The target was an HTH cro/C1-type domain-containing protein.

Target sequence: MLVEIMKTNIKQYRKELKMTQEELAEAVDVTRQTIIALEQGRYNPSLTLAYRVTKALKRRYIEDVFSLEEID

Starting nanobody, numbered sequentially along the chain: EVQLVESGGRLVRTGGSLRLSCAASGRSSSNFDVGWFRQAPGKEREVVAAIFLSIGITWHADFVKGRFTISRDNAKNTVYLQMNSLKPEDTAVYYCAADEIGGDGLAIYYWGQGTQVTVSS

A model of the two together, with the target as the first chain:
């Protein structure tokens, strides 16, 4: 079993809403550094955080914001 | 480290029902989200349903809403996916996953091997 890295559309949807990284971080109760890390694809969110970010970005589906890539 | 084993996938007819099981073993009973995912050939893996441990709620994707139900039996350390009113479009390998939440909501994911569900017309 391999570790998967989620690709995200956080930056795209955040900018459409004219939200800063700090505003998104406050909305989902994480640090700005965590939002930066997610946008850069360095780390995966928990499913809970993925759900909260999806709601904060006014998206209905988690898969609109986070894509899983299977590596094997 | 958590090990996950899915079971229950099989061939069923359109309109049928099936229950998948995800048995977890290994060290931690701590803060894990648990989710069911599926992947059809040539398609991206997609989330079907989840139990969000930290907020204590369940979630279902719109494409399965009203037909699939995720549930948990803590005594058996097992998560289920009850699938009703199955359609050919539900044909896929179904995976369970658990995420081990680290600092600030980031997580490491543990995946099962998958179980094949095939829905015939």
């Amino acid at each position: 079993m391999l570790v998967e890295i989620m690709k995200t559309n956080i930056k795209q949807y955040r900018k459409e809403l004219k939200m800063t990284q700090e505003e998104l971080a406050e909305a989902v109760d994480v640090t700005r550094q965590t939002i930066i890390a997610l946008e850069q694809g360095r780390y995966n969110p928990s499913l809970t955080l993925a759900y909260r970010v999806t709601k904060a970005l006014k998206r209905r589906y988690i898969e609109d914001v986070f894509s899983l890539e299977e590596i094997d | 480290e958590v090990q996950l084993v899915e079971s229950g996938g099989r061939l069923v007819r359109t309109g049928g029902s099936l229950r998948l099981s995800c048995a977890a073993s290994g060290r931690s009973s701590s803060n894990f989200d648990v989710g069911w995912f599926r992947q059809a050939p040539g398609k991206e893996r997609e989330v079907v349903a989840a139990i969000f441990l930290s907020i204590g709620i369940t979630w279902h994707a719109d494409f399965v809403k009203g037909r699939f139900t995720i549930s948990r039996d803590n005594a058996k350390n097992t998560v289920y996916l009850q699938m009703n009113s199955l359609k050919p479009e539900d044909t896929a390998v179904y995976y369970c996953a658990a995420d081990e939440i680290g600092g600030d909501g980031l997580a490491i994911y543990y995946w099962g091997q998958g179980t094949q569900v095939t829905v015939s017309s």

All structures and binding outcomes here were predicted by computation, not measured.

The first variant changed the binder's glycine 105 to isoleucine, in CDR3. The glycine's backbone had hydrogen bonded with target Ser46. This variant was predicted to bind worse than the starting design, which remained the template for further edits. It could not be placed reliably on the target. Glycine's small size and backbone freedom may suit such a close approach between the chains.

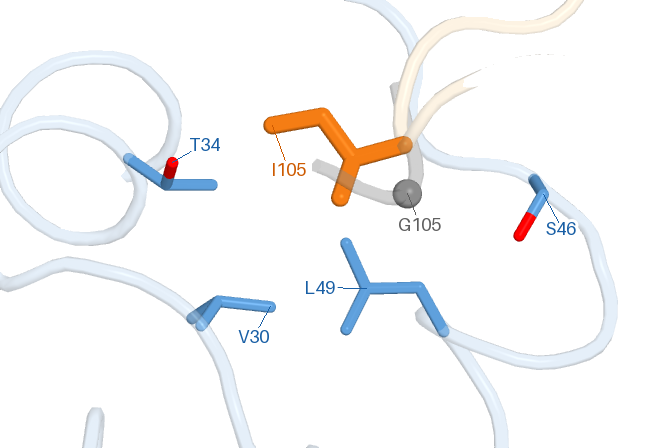
Glycine 105 to isoleucine, with the old side chain in gray, the new one in orange, and target Val30, Thr34, Ser46 and Leu49 in blue. The close-ups each come from a single predicted structure, whose polar contacts are dashed; the text follows the consensus of the predictions, so the two can differ.

Next came tyrosine 110 to asparagine, at a CDR3 position with no consistent target contact. The variant scored below the template and had no dependable pose. Direct contacts did not explain this, though the ring may have supported the nanobody's own loop.

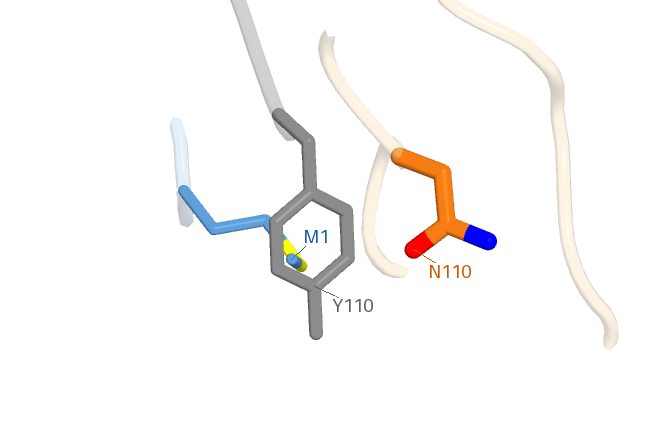
Tyrosine 110 to asparagine, shown with target Met1.

In CDR2, isoleucine 55 to phenylalanine replaced a side chain that rested against target Tyr51. Predicted binding was essentially unchanged, and the edit was not kept. The phenylalanine made no persistent contact, suggesting that the isoleucine's packing had contributed little.

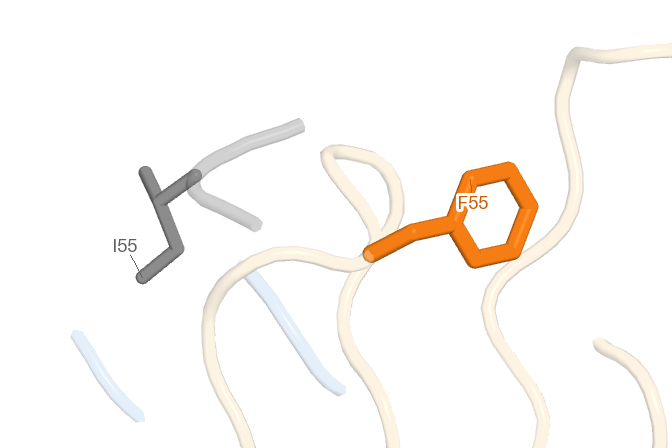
Isoleucine 55 to phenylalanine, with the old binder laid onto the new pose and no target residue near enough to draw.

One variant combined aspartate 33 to tryptophan, in CDR1, with aspartate 104 to tryptophan, in CDR3. Asp33 had hydrogen bonded to target Leu47 and Thr48, and Asp104 to target Thr31 and Thr34. By the model, the pair was far less likely to bind, and no clear pose emerged. Bulky rings probably could not replace compact hydrogen bond acceptors, although the edits' separate effects were unknown.

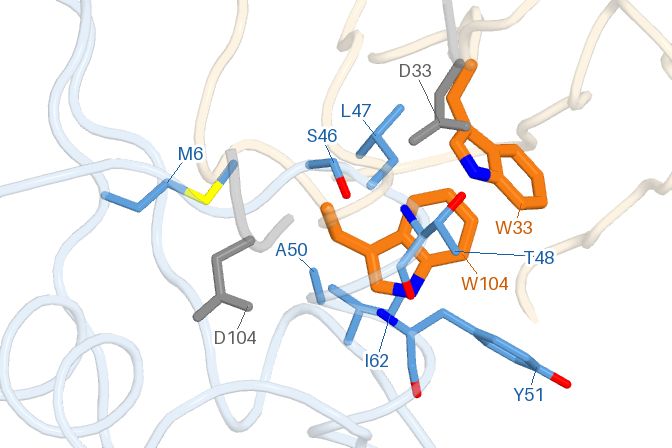
Aspartates 33 and 104 to tryptophan, laid onto the template's pose, with target residues including Ser46, Leu47, Thr48 and Tyr51.

Alanine 107 to proline altered a CDR3 residue that touched target Ser46 and formed a backbone hydrogen bond with the backbone of target Asn44. It greatly underperformed the template in silico, with no trustworthy placement. Proline lacks an amide hydrogen and restricts the backbone, either of which could have disrupted that pairing.

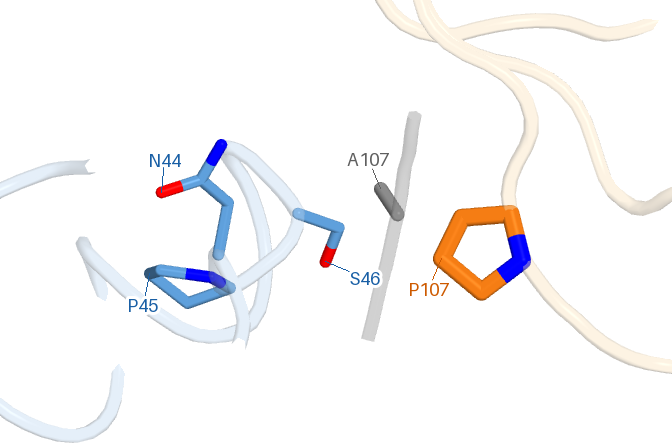
Alanine 107 to proline, laid onto the template's pose beside target Asn44, Pro45 and Ser46.

Also in CDR3 was tyrosine 109 to leucine. The tyrosine had nestled among target Met6, Asn44, Pro45 and Leu47, hydrogen bonding to the backbone of the last two. The variant scored far below the template, and its position on the target was uncertain. Leucine presumably lacked both the reach and the hydroxyl needed for this partly polar site.

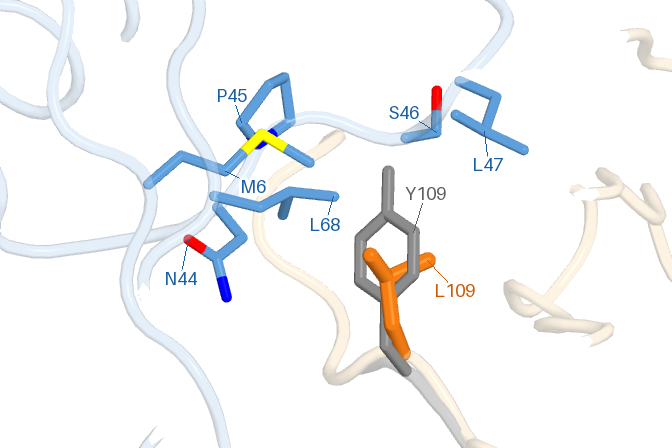
Tyrosine 109 to leucine, laid onto the template's pose, with target residues including Met6, Asn44, Pro45 and Leu47.

Tryptophan 59 to tyrosine exchanged aromatic rings in CDR2, where the tryptophan had leaned on target Tyr51 and Ile62. This variant was predicted to bind far better and became the template. Tyr59 kept that packing, reached target Tyr61, and hydrogen bonded to target Glu63 and the Ile62 backbone, while binder Ile55 eased away from Tyr51. A tyrosine hydroxyl can both donate and accept hydrogen bonds, which likely suited the polar rim of this hydrophobic patch.

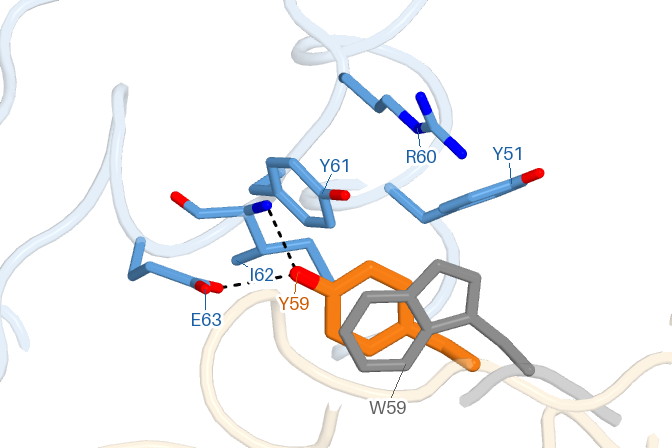
Tryptophan 59 to tyrosine, with target Tyr51, Arg60, Tyr61, Ile62 and Glu63.

Aspartate 33 to glutamate was then paired with isoleucine 55 to leucine. Asp33 had hydrogen bonded to target Thr48 and to the backbone of Leu47 and Thr48, while Ile55 only grazed target Thr48 and Tyr51. The variant scored level with the template, which was retained. Glu33 kept only the bond to the Thr48 side chain, whereas Leu55 settled against Thr48 and Tyr51. A loss and a gain may have cancelled, or neither mattered much.

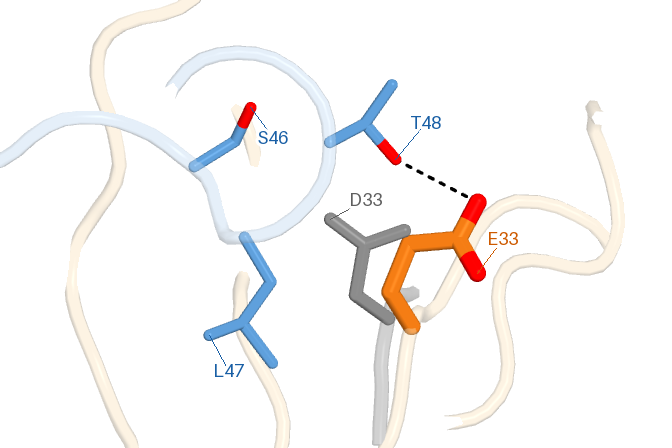
Aspartate 33 to glutamate, with target Ser46, Leu47 and Thr48.

Glycine 102 to isoleucine added a side chain at a CDR3 position that had no regular contact with the target. It outperformed the template in silico and was carried forward. Ile102 lay against target Tyr43, and covering that ring plausibly supplied the gain. Contacts shifted elsewhere too: binder Val47 met target Glu63, for example, while binder Asp33 lost its bond to the target's Leu47 backbone.

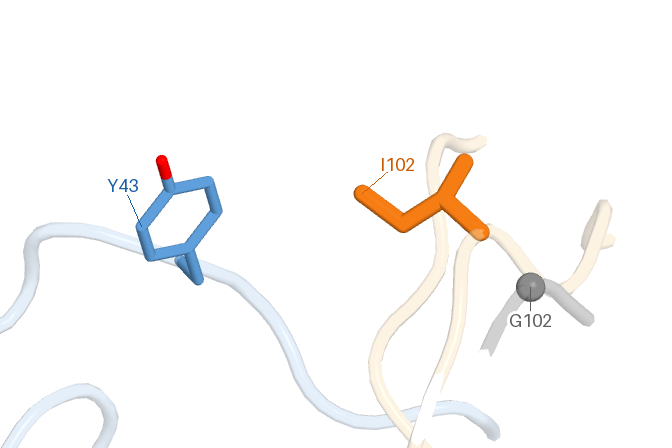
Glycine 102 to isoleucine, beside target Tyr43.

Phenylalanine 52 to proline removed a CDR2 aromatic ring that had spanned target Leu47, Thr48 and Tyr51. By the model, the variant was about as likely to bind as the template, and it was not adopted. Pro52 touched only Thr48, but binder Ile55 also reached that residue and binder Asp33 regained its Leu47 bond. These adjustments may have made up for the missing ring.

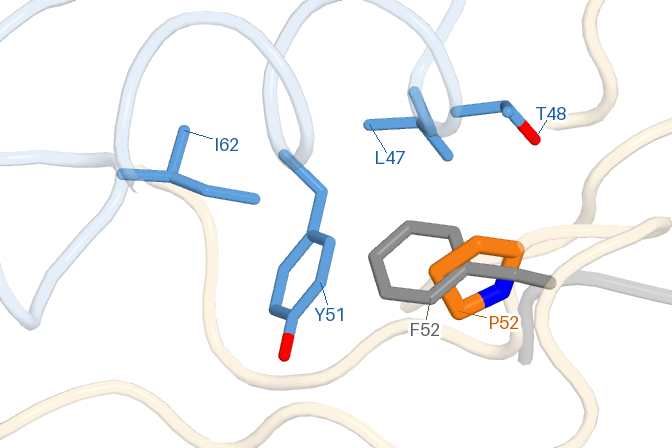
Phenylalanine 52 to proline, with target Leu47, Thr48, Tyr51 and Ile62.

Glycine 105 to tyrosine returned to the residue whose backbone paired with target Ser46. Predicted binding was worse than the template's. Tyr105 preserved the pairing and added packing against target Val30 and Leu49, but binder Asp104 no longer packed against target Thr31, nor binder Val47 against target Glu63. As with isoleucine, making room for a side chain here seemed to cost more than it returned.

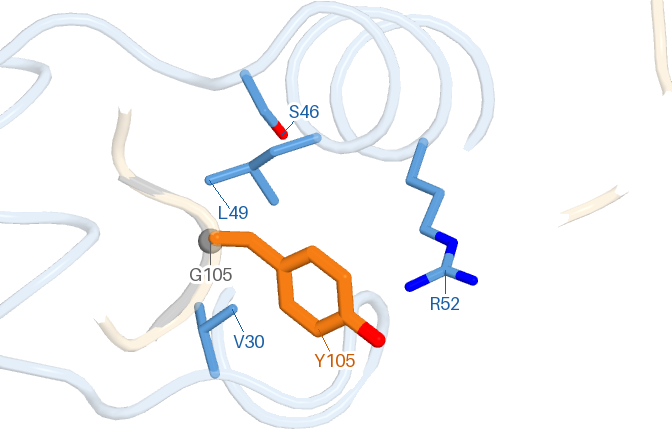
Glycine 105 to tyrosine, with target Val30, Ser46, Leu49 and Arg52.

Two CDR2 edits came together: alanine 50 to isoleucine and isoleucine 55 to leucine. Ala50 had scarcely reached target Leu47, and Ile55 had touched target Tyr51. The pair scored above the template and replaced it. Ile50 now pressed against Leu47, as did binder Asp99, and Leu55 covered target Thr48 as well as Tyr51. Fuller hydrophobic packing along this helix was the likely reason, but neither edit was tested alone.

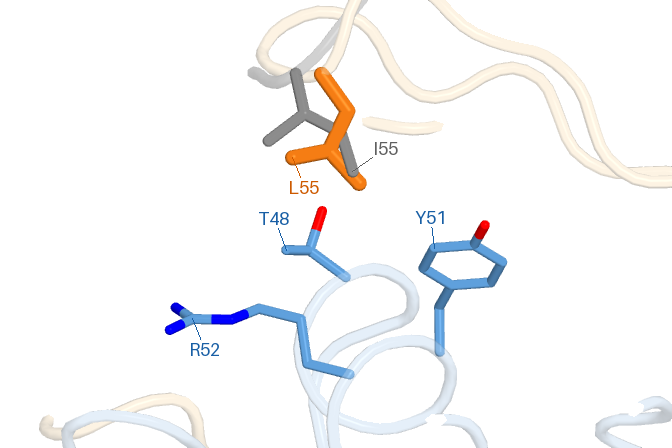
Isoleucine 55 to leucine, with target Thr48, Tyr51 and Arg52.

Alanine 107 to glutamate introduced a charge where the alanine had touched target Ser46 and paired with the backbone of target Asn44. The variant was predicted to bind far worse. Glu107 still touched Ser46, but the backbone bond was gone, and binder Asp33 and Asp104 also lost bonds to the target's backbone. Together with the proline result, this suggested that the position needed a small residue that left the backbone free to pair.

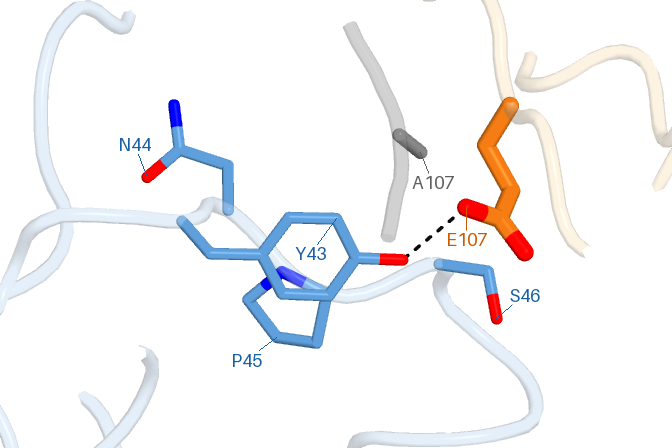
Alanine 107 to glutamate, with target Tyr43, Asn44, Pro45 and Ser46.

With phenylalanine 52 to leucine, the ring lying across target Leu47, Thr48 and Tyr51 gave way to an aliphatic side chain. The variant roughly matched the template in silico, so Phe52 stayed. Leu52 reached the same residues, and binder Ser54 gained a hydrogen bond to Thr48. An aromatic ring again appeared dispensable here.

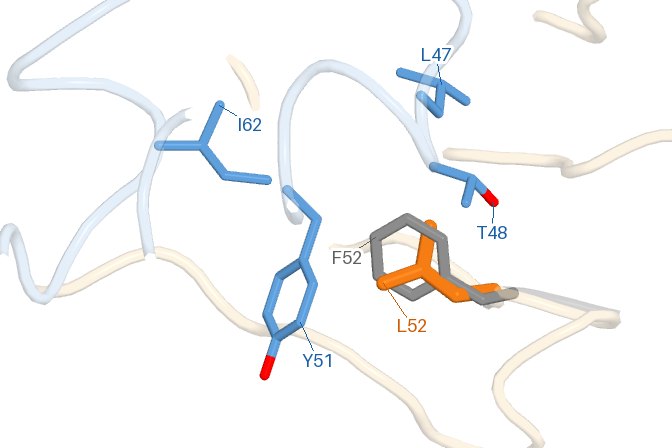
Phenylalanine 52 to leucine, with target Leu47, Thr48, Tyr51 and Ile62.

Aspartate 33 to arginine reversed the charge of a residue that touched target Leu47 and hydrogen bonded to the side chain and backbone of target Thr48. The model rated this variant less likely to bind. Arg33 kept the Leu47 contact but made no hydrogen bond to the target. Since glutamate had held on to Thr48, the site probably favored an acceptor, a role arginine's side chain cannot fill.

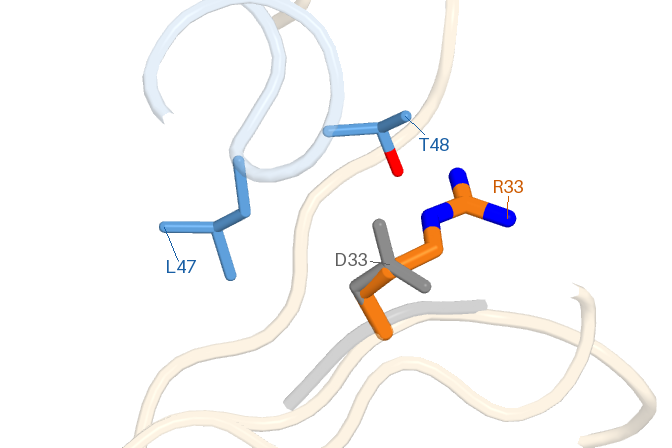
Aspartate 33 to arginine, with target Leu47 and Thr48.

Isoleucine 101 to leucine moved the branch point of a CDR3 side chain that sat against target Ser46. The variant scored about the same as the template and was set aside. Leu101 only brushed Ser46, so this packing seemed to carry little weight.

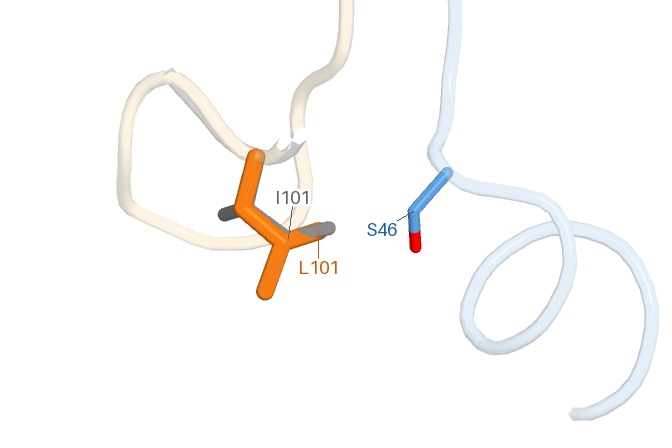
Isoleucine 101 to leucine, beside target Ser46.

Another variant joined tyrosine 59 to tryptophan with aspartate 104 to glutamate. Tyr59 had hydrogen bonded to target Ile62 and Glu63, and Asp104 to target Thr31 and Thr34. The combination underperformed in silico by a wide margin. All those bonds disappeared, leaving Trp59 against only target Tyr51 and Glu104 against only target Val30. The earlier comparison at position 59 implicated the tryptophan. Glutamate's extra length may also have displaced its carboxylate, but its share was not isolated.

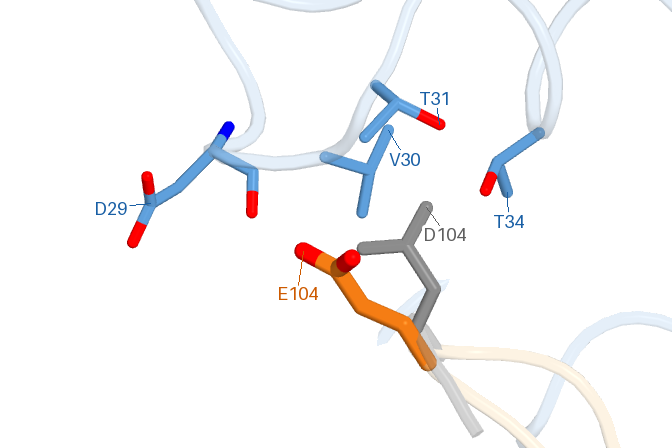
Aspartate 104 to glutamate, with target Asp29, Val30, Thr31 and Thr34.

Tyrosine 59 to tryptophan was also combined with leucine 106 to glycine. Tyr59 had bonded to target Ile62 and Glu63, while Leu106, in CDR3, had been tucked among target Thr34, Leu38 and Tyr43. This variant scored below the template. Trp59 packed broadly but formed no hydrogen bonds, and the leucine's packing vanished, although the backbones of binder Gly103, Asp104 and Gly106 now bonded to Tyr43. That rearrangement may have cushioned the loss, which could not be divided between the edits.

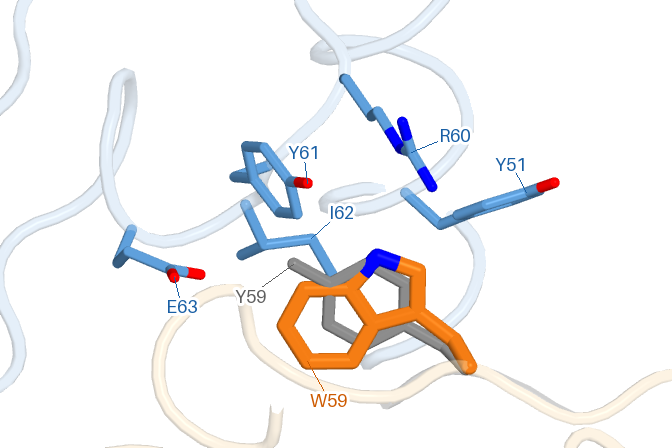
Tyrosine 59 to tryptophan, with target Tyr51, Arg60, Tyr61, Ile62 and Glu63.

Aspartate 104 to threonine came with alanine 107 to leucine. Asp104 had bonded to target Thr31 and Thr34, and Ala107 to the backbone of target Asn44. By the model, the variant was far less likely to bind, and it found no convincing pose. A lost carboxylate and crowding at position 107 were both plausible causes.

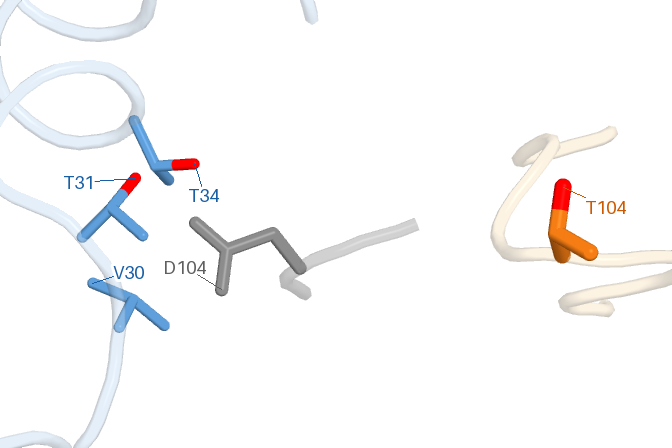
Aspartate 104 to threonine, laid onto the template's pose beside target Val30, Thr31 and Thr34.

The best design overall carried tryptophan 59 to tyrosine, glycine 102 to isoleucine, alanine 50 to isoleucine and isoleucine 55 to leucine. It was predicted to bind far better than the starting nanobody, with a confidently modelled interface.

Its sequence: EVQLVESGGRLVRTGGSLRLSCAASGRSSSNFDVGWFRQAPGKEREVVAIIFLSLGITYHADFVKGRFTISRDNAKNTVYLQMNSLKPEDTAVYYCAADEIIGDGLAIYYWGQGTQVTVSS

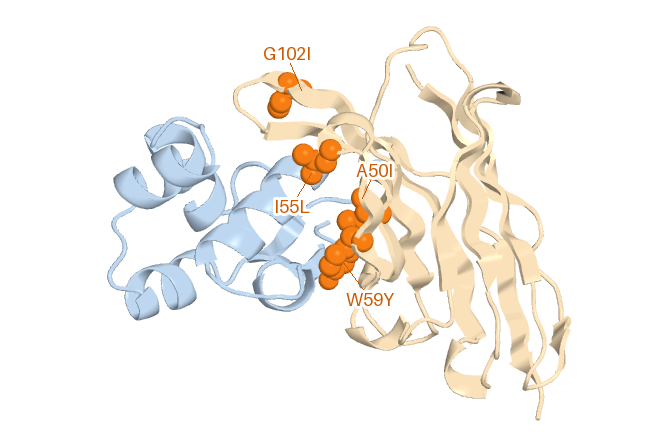
The final complex, with the target in pale blue, the binder in pale orange, and side chains that differ from the start as orange spheres.

The predictions favored a binder whose CDR3 lay close along the target's loop from Tyr43 to Ser46. That meant glycine at 105 and alanine at 107 for backbone pairing, and tyrosine at 109 for combined packing and hydrogen bonding. Binder Asp104 engaged target Thr31 and Thr34, with hydrophobic Leu106 alongside, though these positions were edited only in pairs. Binder Tyr110 was worth keeping despite having no regular target contact.

Elsewhere on the binder, the predictions favored tyrosine at 59, reaching target Ile62 and Glu63, and an acidic residue at 33, facing target Thr48. They also favored Ile50 and Leu55 together against the target helix bearing Leu47 and Tyr51, and isoleucine at 102, although its contact with target Tyr43 did not persist in the final model. Binder positions 52 and 101 tolerated the replacements tried. The edits to avoid, by the model, were bulk at 105, proline or a long charged side chain at 107, leucine at 109, arginine at 33 and tryptophan at 59.